How can one small protein fit a surface that is oily in one place and highly charged in the next? The target, a YcxB-like protein domain-containing protein from Stomatobaculum, offers a mostly helical site where aliphatic and aromatic side chains lie alongside arginines, lysines and an aspartate. Its partner here is a 91-residue minibinder. All structures and binding changes described are a computational model's predictions, not experimental observations.

Target sequence: MNDKIVVPKLEKGRLMEYFWAVRKMPLFQRLDKITGIALLSVIVMRNTNILKSEYWNFLLEFSGLIFFVQWLLRVEQVTKLLQADDEKFLLSKEGFLMREGMRTWKNKRLLVRKDYATIVSETSSYFVFSVRDMPDEQLQQLIQWVSEGK

Starting binder: SEKERRVRAAVLQIAEERAEDFKDDEEIAGYLERFIRAVKRGASQEELLRILIELLSVLAKRFAKDPDDADTQYLINHVSFMILLLQSMDN

Modelled complex:
Amino acid sequence: MNDKIVVPKLEKGRLMEYFWAVRKMPLFQRLDKITGIALLSVIVMRNTNILKSEYWNFLLEFSGLIFFVQWLLRVEQVTKLLQADDEKFLLSKEGFLMREGMRTWKNKRLLVRKDYATIVSETSSYFVFSVRDMPDEQLQQLIQWVSEGK
Amino acid sequence: SEKERRVRAAVLQIAEERAEDFKDDEEIAGYLERFIRAVKRGASQEELLRILIELLSVLAKRFAKDPDDADTQYLINHVSFMILLLQSMDN
Repeated sequence: MNDKIVVPKLEKGRLMEYFWAVRKMPLFQRLDKITGIALLSVIVMRNTNILKSEYWNFLLEFSGLIFFVQWLLRVEQVTKLLQADDEKFLLSKEGFLMREGMRTWKNKRLLVRKDYATIVSETSSYFVFSVRDMPDEQLQQLIQWVSEGK
Repeated sequence: SEKERRVRAAVLQIAEERAEDFKDDEEIAGYLERFIRAVKRGASQEELLRILIELLSVLAKRFAKDPDDADTQYLINHVSFMILLLQSMDN
């Protein structure tokens, strides 16, 4: 039984996986749900002729601006993840080590997909790491640590 | 027209970026490639909208099965915006 697990940072060339990690942040998921409701509402108003031409053009332009701002916010988060100096991350039963110090598992989620994973909270994605070389028992242990640290 | 050229360029760019995002999803990638080919071929607005509505139907079914699937919601939003862009050519 390991007291600590060391995981390597995911390769910077796997950019889509970094965008995946950022997309899984609860804040961005909520923004996406709100955006979806808004776009559906605009489509319905368009198809039922409730909107005048001038309001339609404004809503379309505003929708484009919203997509652009949301894209910039996501790029900023991905850039922070890619620019982090750390090449490896230390995980333990108590939490994980960041440059600013130890952080607990409270209000944190472990998300695993294929051969990579991320640790997220409401407003942060802390790092993206490879689980490619992680034995199944270590991965299950990490899952248990995060679950117990709620 | 210039507006039509701009709109077609915009939806093409959005679709190509999403095709890269979803390249490992054979069904989604198939719809996006079909749309991309149609745009490059100069297909009518009606044909382009038909492809997007078919894709939106697939996404709606996935959403019904898993409303918390962030990838599905993400793509629904982009497909919805492409539909709005194409419909702007009617104004």

Mutations are always in the binder, and each design is made from, and compared with, the best design so far.

## Positions 21 and 91

What do Asp21→Asn and Asn91→Leu do together? Predicted binding stays about the same. Asn21, in helix 1, settles against target Met16, and the terminal Leu91 against target Trp56, both only grazed before. The closer contacts bring no clear benefit, so the starting design stays.

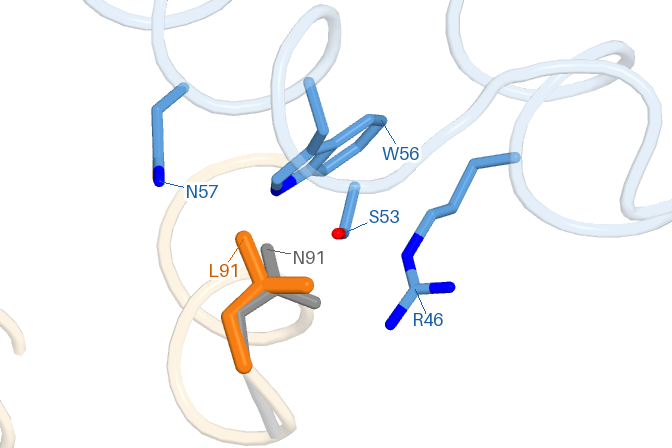
Asn91→Leu near target Arg46, Trp56 and Asn57, with the old side chain gray, the new one orange and target residues blue. Only one of the repeated predictions is pictured each time, with dashes for its possible hydrogen bonds; some don't hold up in repeat predictions, and the text doesn't count them.

## Positions 73 and 74

How does helix 4 take Gln73→Arg with Tyr74→Trp? The modelled interface deteriorates. Both keep their target neighbors, and Trp74 adds target Asp32, but binder Asp68 loses its salt bridge to target Lys33. A positive arginine beside that lysine may be unwelcome, though neither mutation is tested alone.

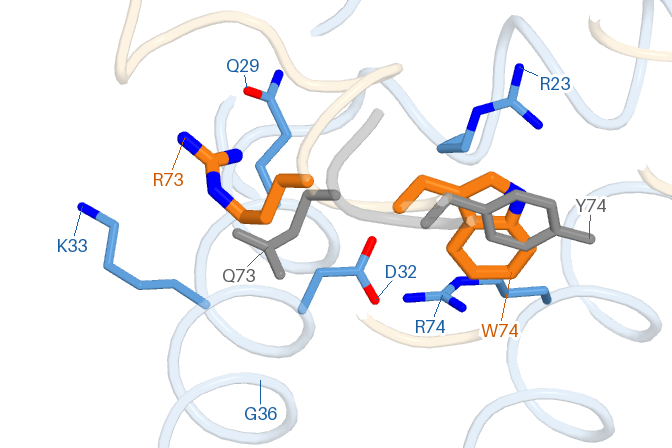
Gln73→Arg and Tyr74→Trp with target Arg23, Asp32 and Lys33.

## Threonine at 71

What follows from Asp71→Thr? It is predicted to weaken binding greatly. Asp71, in helix 4, forms a salt bridge with target Arg23, which neutral threonine cannot replace. The mutant has no reliable placement on the target, suggesting that this charge pair helps locate the binder.

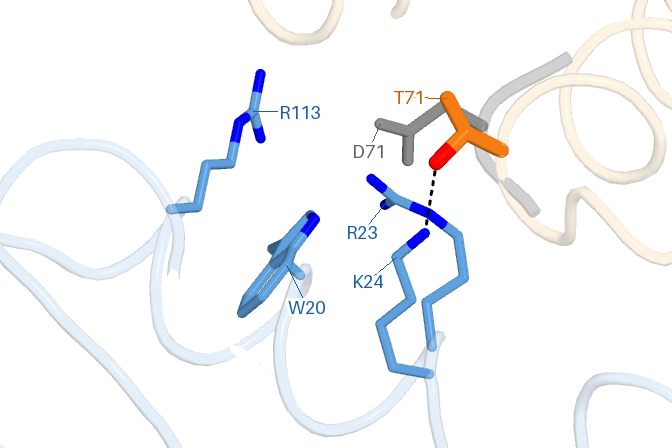
Asp71→Thr with target Trp20, Arg23, Lys24 and Arg113.

## Serines at 68 and 71

And Asp68→Ser with Asp71→Ser? The calculation strongly disfavors the pair. Serines lack the charges that paired binder loop residue 68 with target Lys33 and residue 71 with target Arg23, a plausible cause. The bound arrangement is too uncertain to assign new contacts.

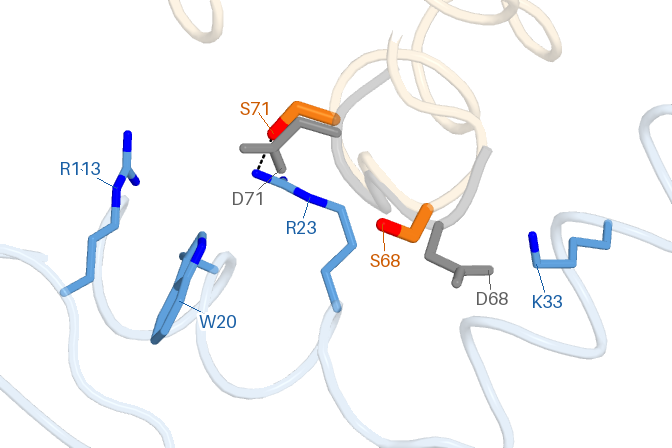
Asp68→Ser and Asp71→Ser with target Arg23, Lys33 and Arg113.

## Valine at 78

What does His78→Val change? It is computed to be unfavorable. The histidine ring in helix 4 rests against target Phe67, which the shorter valine scarcely reaches. Losing that ring contact probably matters, as may valine's poorer fit to helical geometry.

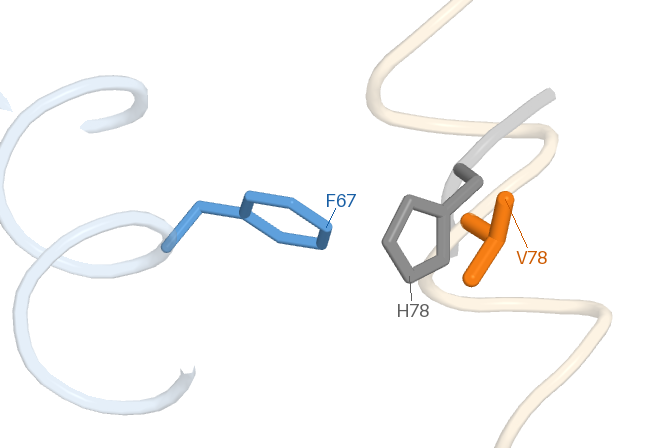
His78→Val beside target Phe67.

## Glutamate at 73

How does Gln73→Glu fare? It is predicted to destabilize the complex. Glutamine lies against target Asp32 and Lys33, whereas glutamate forms a salt bridge with the lysine and leaves the aspartate. Repulsion between the acids, or the cost of taking a charge out of water, could outweigh the new pairing.

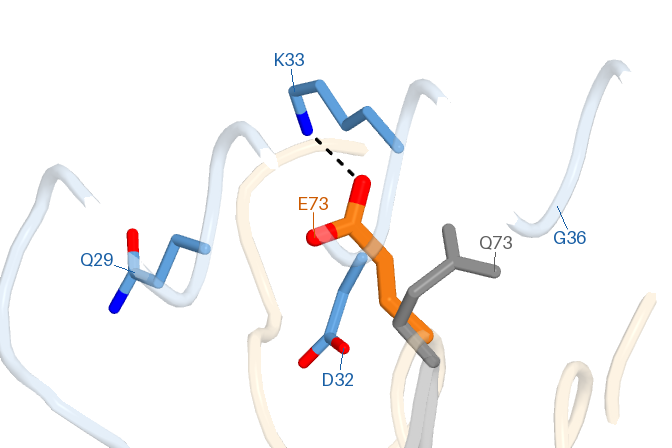
Gln73→Glu with target Gln29, Asp32 and Lys33.

## Aromatics at 71 and 78

What happens with Asp71→Trp and His78→Phe? The modelled interface deteriorates sharply, and no dependable binding geometry emerges. The acid that paired with target Arg23 is gone again, which could suffice to explain the result. Phenylalanine's own effect cannot be separated.

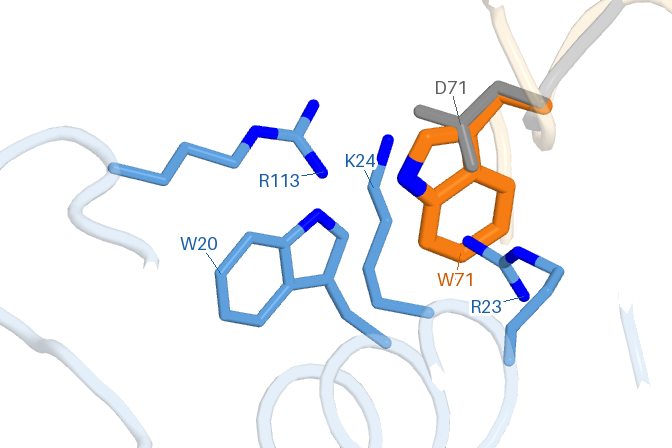
Asp71→Trp, laid onto the earlier design's pose, with target Trp20, Arg23 and Arg113.

## Proline at 85

What is the effect of Leu85→Pro? It is computed to be highly unfavorable. Proline makes fuller contact with target Leu60 than leucine did, but binder Asn77 loses its hydrogen bond to the backbone of target Asp32. Lacking an amide hydrogen, proline probably distorts helix 4, which carries most of the interface.

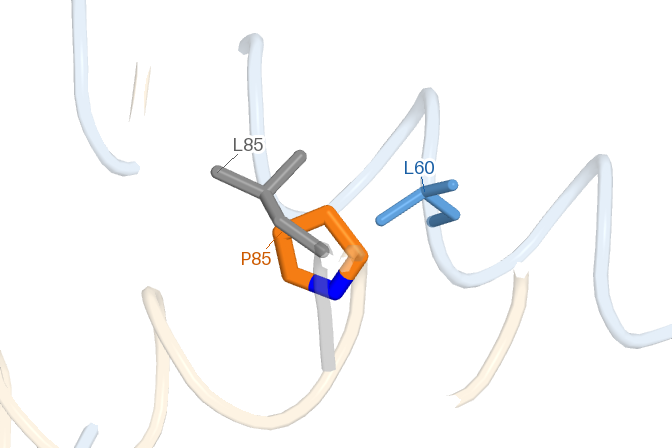
Leu85→Pro beside target Leu60.

## Leucine at 80

What does Ser80→Leu do to the same helix? The modelled interface improves. Serine contacts target Leu39, while leucine also reaches target Leu40 and Ile43, and binder Ile83 now meets that isoleucine too. A larger nonpolar side chain likely covers this oily patch better than a small hydroxyl group. This becomes the best design so far.

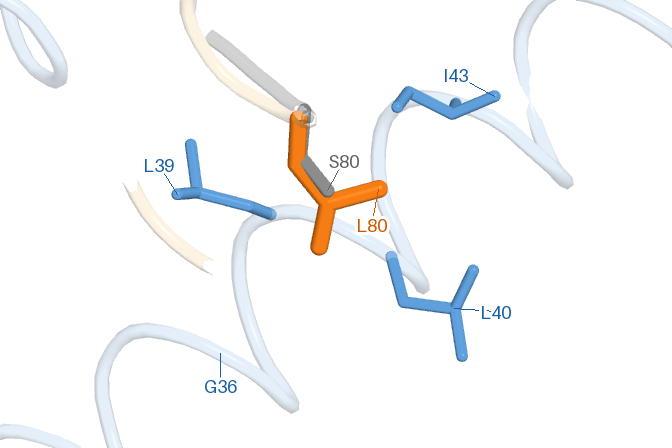
Ser80→Leu with target Leu39, Leu40 and Ile43.

## Positions 67 and 81

With binder Leu80 in place, how do Pro67→Glu and Phe81→His fare? The calculation is essentially indifferent. Binder loop residue 67 only brushes target Lys33 either way. His81, in helix 4, keeps contact with target Phe67 but gives up target Ser63 and Gly64. Neither mutation is kept.

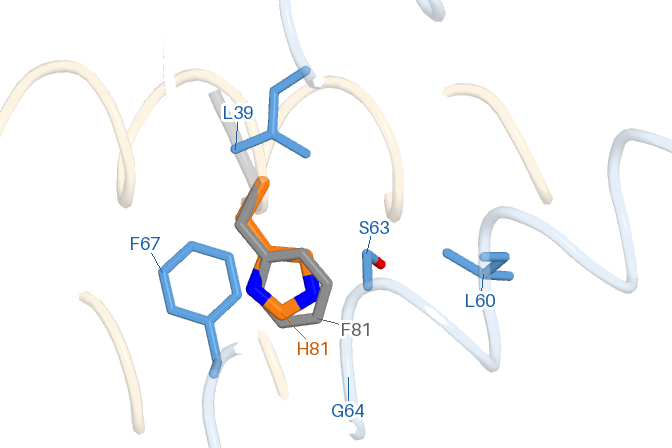
Phe81→His with target Ser63, Gly64 and Phe67.

## Leucine at 81

What about Phe81→Leu alone? Predicted binding is little changed, and binder Phe81 stays. Like histidine, leucine retains target Phe67 while losing target Ser63 and Gly64, so an aromatic ring seems dispensable here.

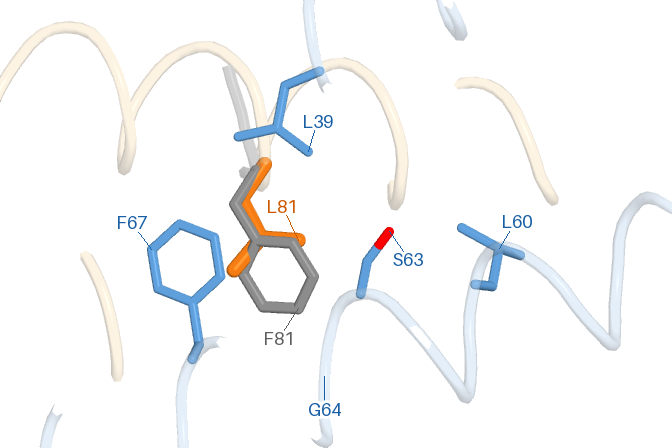
Phe81→Leu with target Ser63, Gly64 and Phe67.

## Alanine at 74

How does the complex respond to Tyr74→Ala? The mutation is predicted to weaken binding. Tyrosine lies against target Arg23, which alanine hardly reaches, and binder Asn77 also loses touch with target Thr35. A broad ring probably gives the arginine a surface that a methyl group cannot.

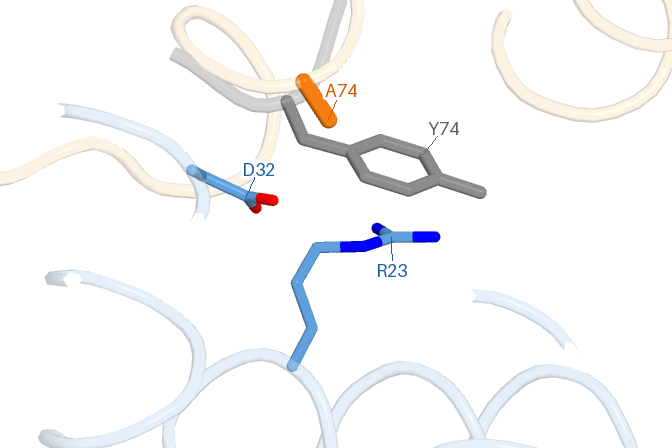
Tyr74→Ala with target Arg23 and Asp32.

## Positions 21 and 74

What comes of Asp21→Glu with Tyr74→Phe? Together they are predicted to stabilize the complex. The longer acid reaches target Met16 and forms a salt bridge with target Arg23, while Phe74 preserves the ring contact with that arginine. The extra reach may explain the gain, but neither mutation is isolated. Both are carried forward.

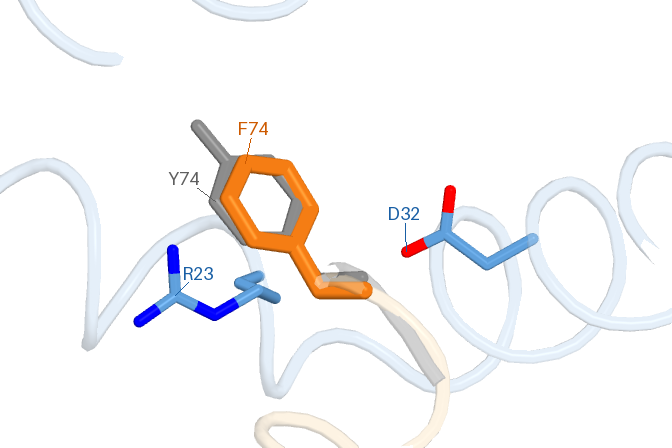
Tyr74→Phe with target Arg23 and Asp32.

## Tyrosine at 81

What does Phe81→Tyr change? It is computed to be roughly neutral and is not adopted. Either ring meets target Ser63, Gly64 and Phe67, so the added hydroxyl appears to be tolerated without contributing much.

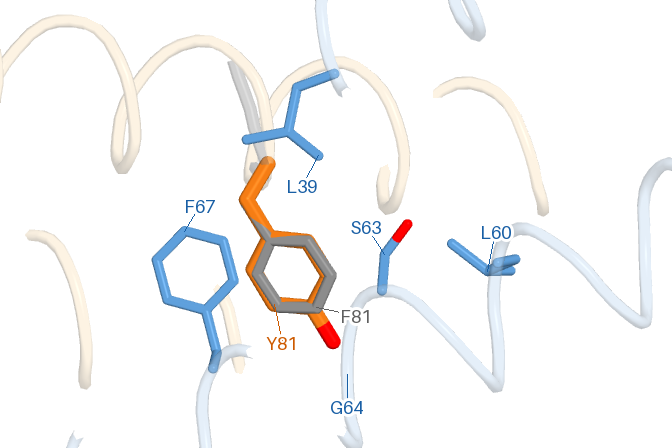
Phe81→Tyr with target Ser63, Gly64 and Phe67.

## Positions 77 and 91

How do Asn77→Lys and Asn91→Gln fare? They are predicted to strengthen binding, and both enter the best design so far. In helix 4, Asn77 hydrogen-bonds to the target backbone at Asp32 and Gly36. Lysine instead forms a salt bridge with target Asp32, hydrogen-bonds to target Gln70 and touches target Phe67. Its long hydrocarbon stem and charged tip seem to suit this mixed surface, despite the like charge of nearby target Arg74.

Gln91 remains at the fringe. Elsewhere, binder Phe22, Asp68 and Asp69 gain contacts with target Arg23, Gln29 and Lys24, respectively, while binder Glu21 loses its salt bridge.

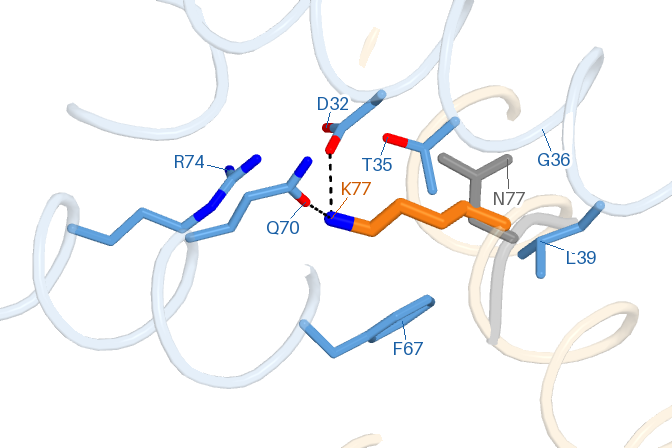
Asn77→Lys with target Asp32, Phe67, Gln70 and Arg74.

## Positions 77 and 81

What if Lys77→Asn accompanies Phe81→Tyr? This design is disfavored by the calculation. Asparagine recovers its backbone hydrogen bonds, but the salt bridge to target Asp32 disappears, as do the recent gains at binder positions 22, 68 and 69. Tyr81 also lacks phenylalanine's contact with target Leu39. Since tyrosine alone was neutral earlier, losing the lysine is the likelier cause.

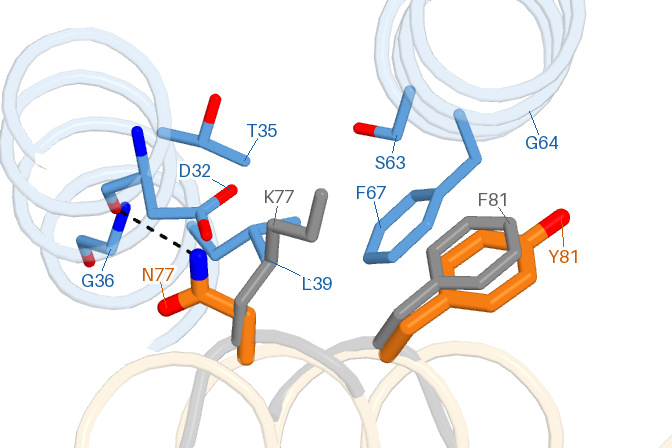
Lys77→Asn and Phe81→Tyr with target Asp32, Leu39 and Phe67.

## Arginine at 84

What does Leu84→Arg do? The modelled interface deteriorates. This helix 4 leucine nestles among target Val42, Ile43, Trp56 and Leu60. Arginine keeps the valine contact and hydrogen-bonds to the tryptophan's backbone, but gives up the other packing, and binder Gln87 loses its hydrogen bond with target Arg46. A charged group probably fits poorly in such nonpolar surroundings.

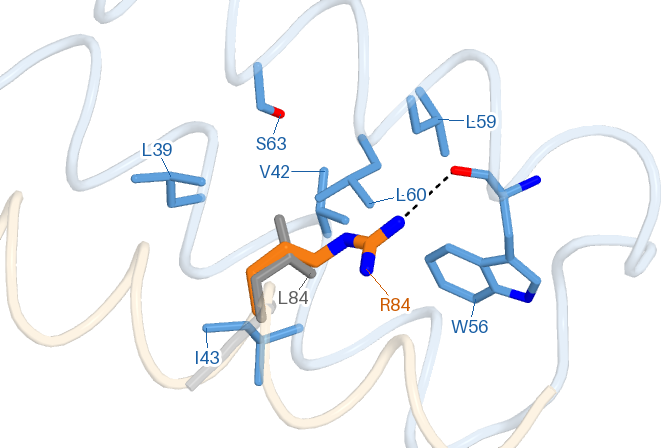
Leu84→Arg with target Val42, Ile43, Trp56 and Leu60.

## Positions 63 and 74

And Phe63→Met with Phe74→Tyr? Computed binding hardly moves, and neither is kept. Binder position 63, in helix 3, has no lasting target contact in either form. Tyr74 retains target Arg23 and Asp32 but not target Arg74, while binder Phe22 and Asp69 lose their contacts. Why these losses cost so little is unclear.

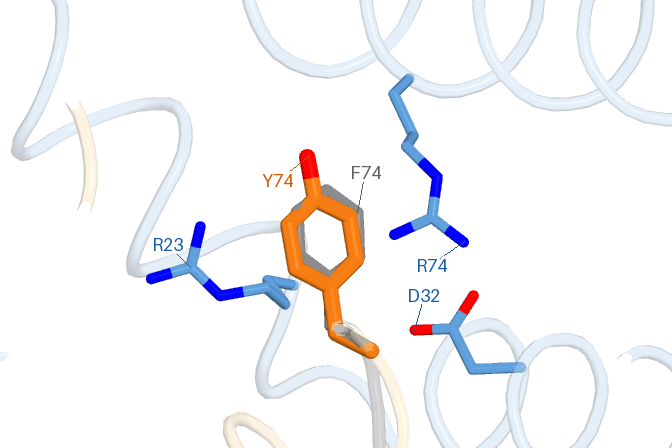
Phe74→Tyr with target Arg23, Asp32 and Arg74.

## The resulting binder

Which design comes out best overall? It carries Asp21→Glu, Tyr74→Phe, Asn77→Lys, Ser80→Leu and Asn91→Gln. The calculation favors it over the start by a wide margin, and its interface is predicted with confidence.

Final binder: SEKERRVRAAVLQIAEERAEEFKDDEEIAGYLERFIRAVKRGASQEELLRILIELLSVLAKRFAKDPDDADTQFLIKHVLFMILLLQSMDQ

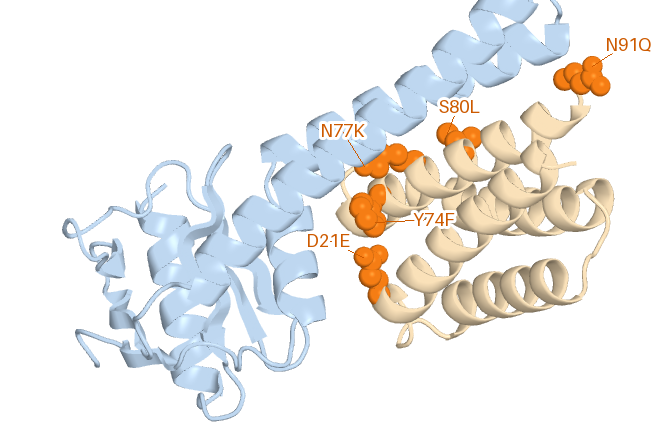
The whole final complex, with the target pale blue, the binder pale orange and side chains that differ from the start as orange spheres.

What does this target want from a binder? The predictions favor a helix 4 that matches charges at one end and covers nonpolar surface at the other. In the charged region, that means aspartate at binder position 71 for target Arg23 and Arg113, phenylalanine or tyrosine at 74 against target Arg23, and probably lysine at 77 for target Asp32 and Gln70. Further along, they favor histidine over valine at binder position 78, and leucines at 80 and 84 against the oily patch around target Ile43. Binder position 81 accepts several sizable side chains that reach target Phe67, and glutamate at 21 may add support from helix 1.

The predictions argue against removing the binder's acid at 71, shrinking 74 to alanine, putting glutamate at 73 or arginine at 84, and interrupting helix 4 with proline at 85.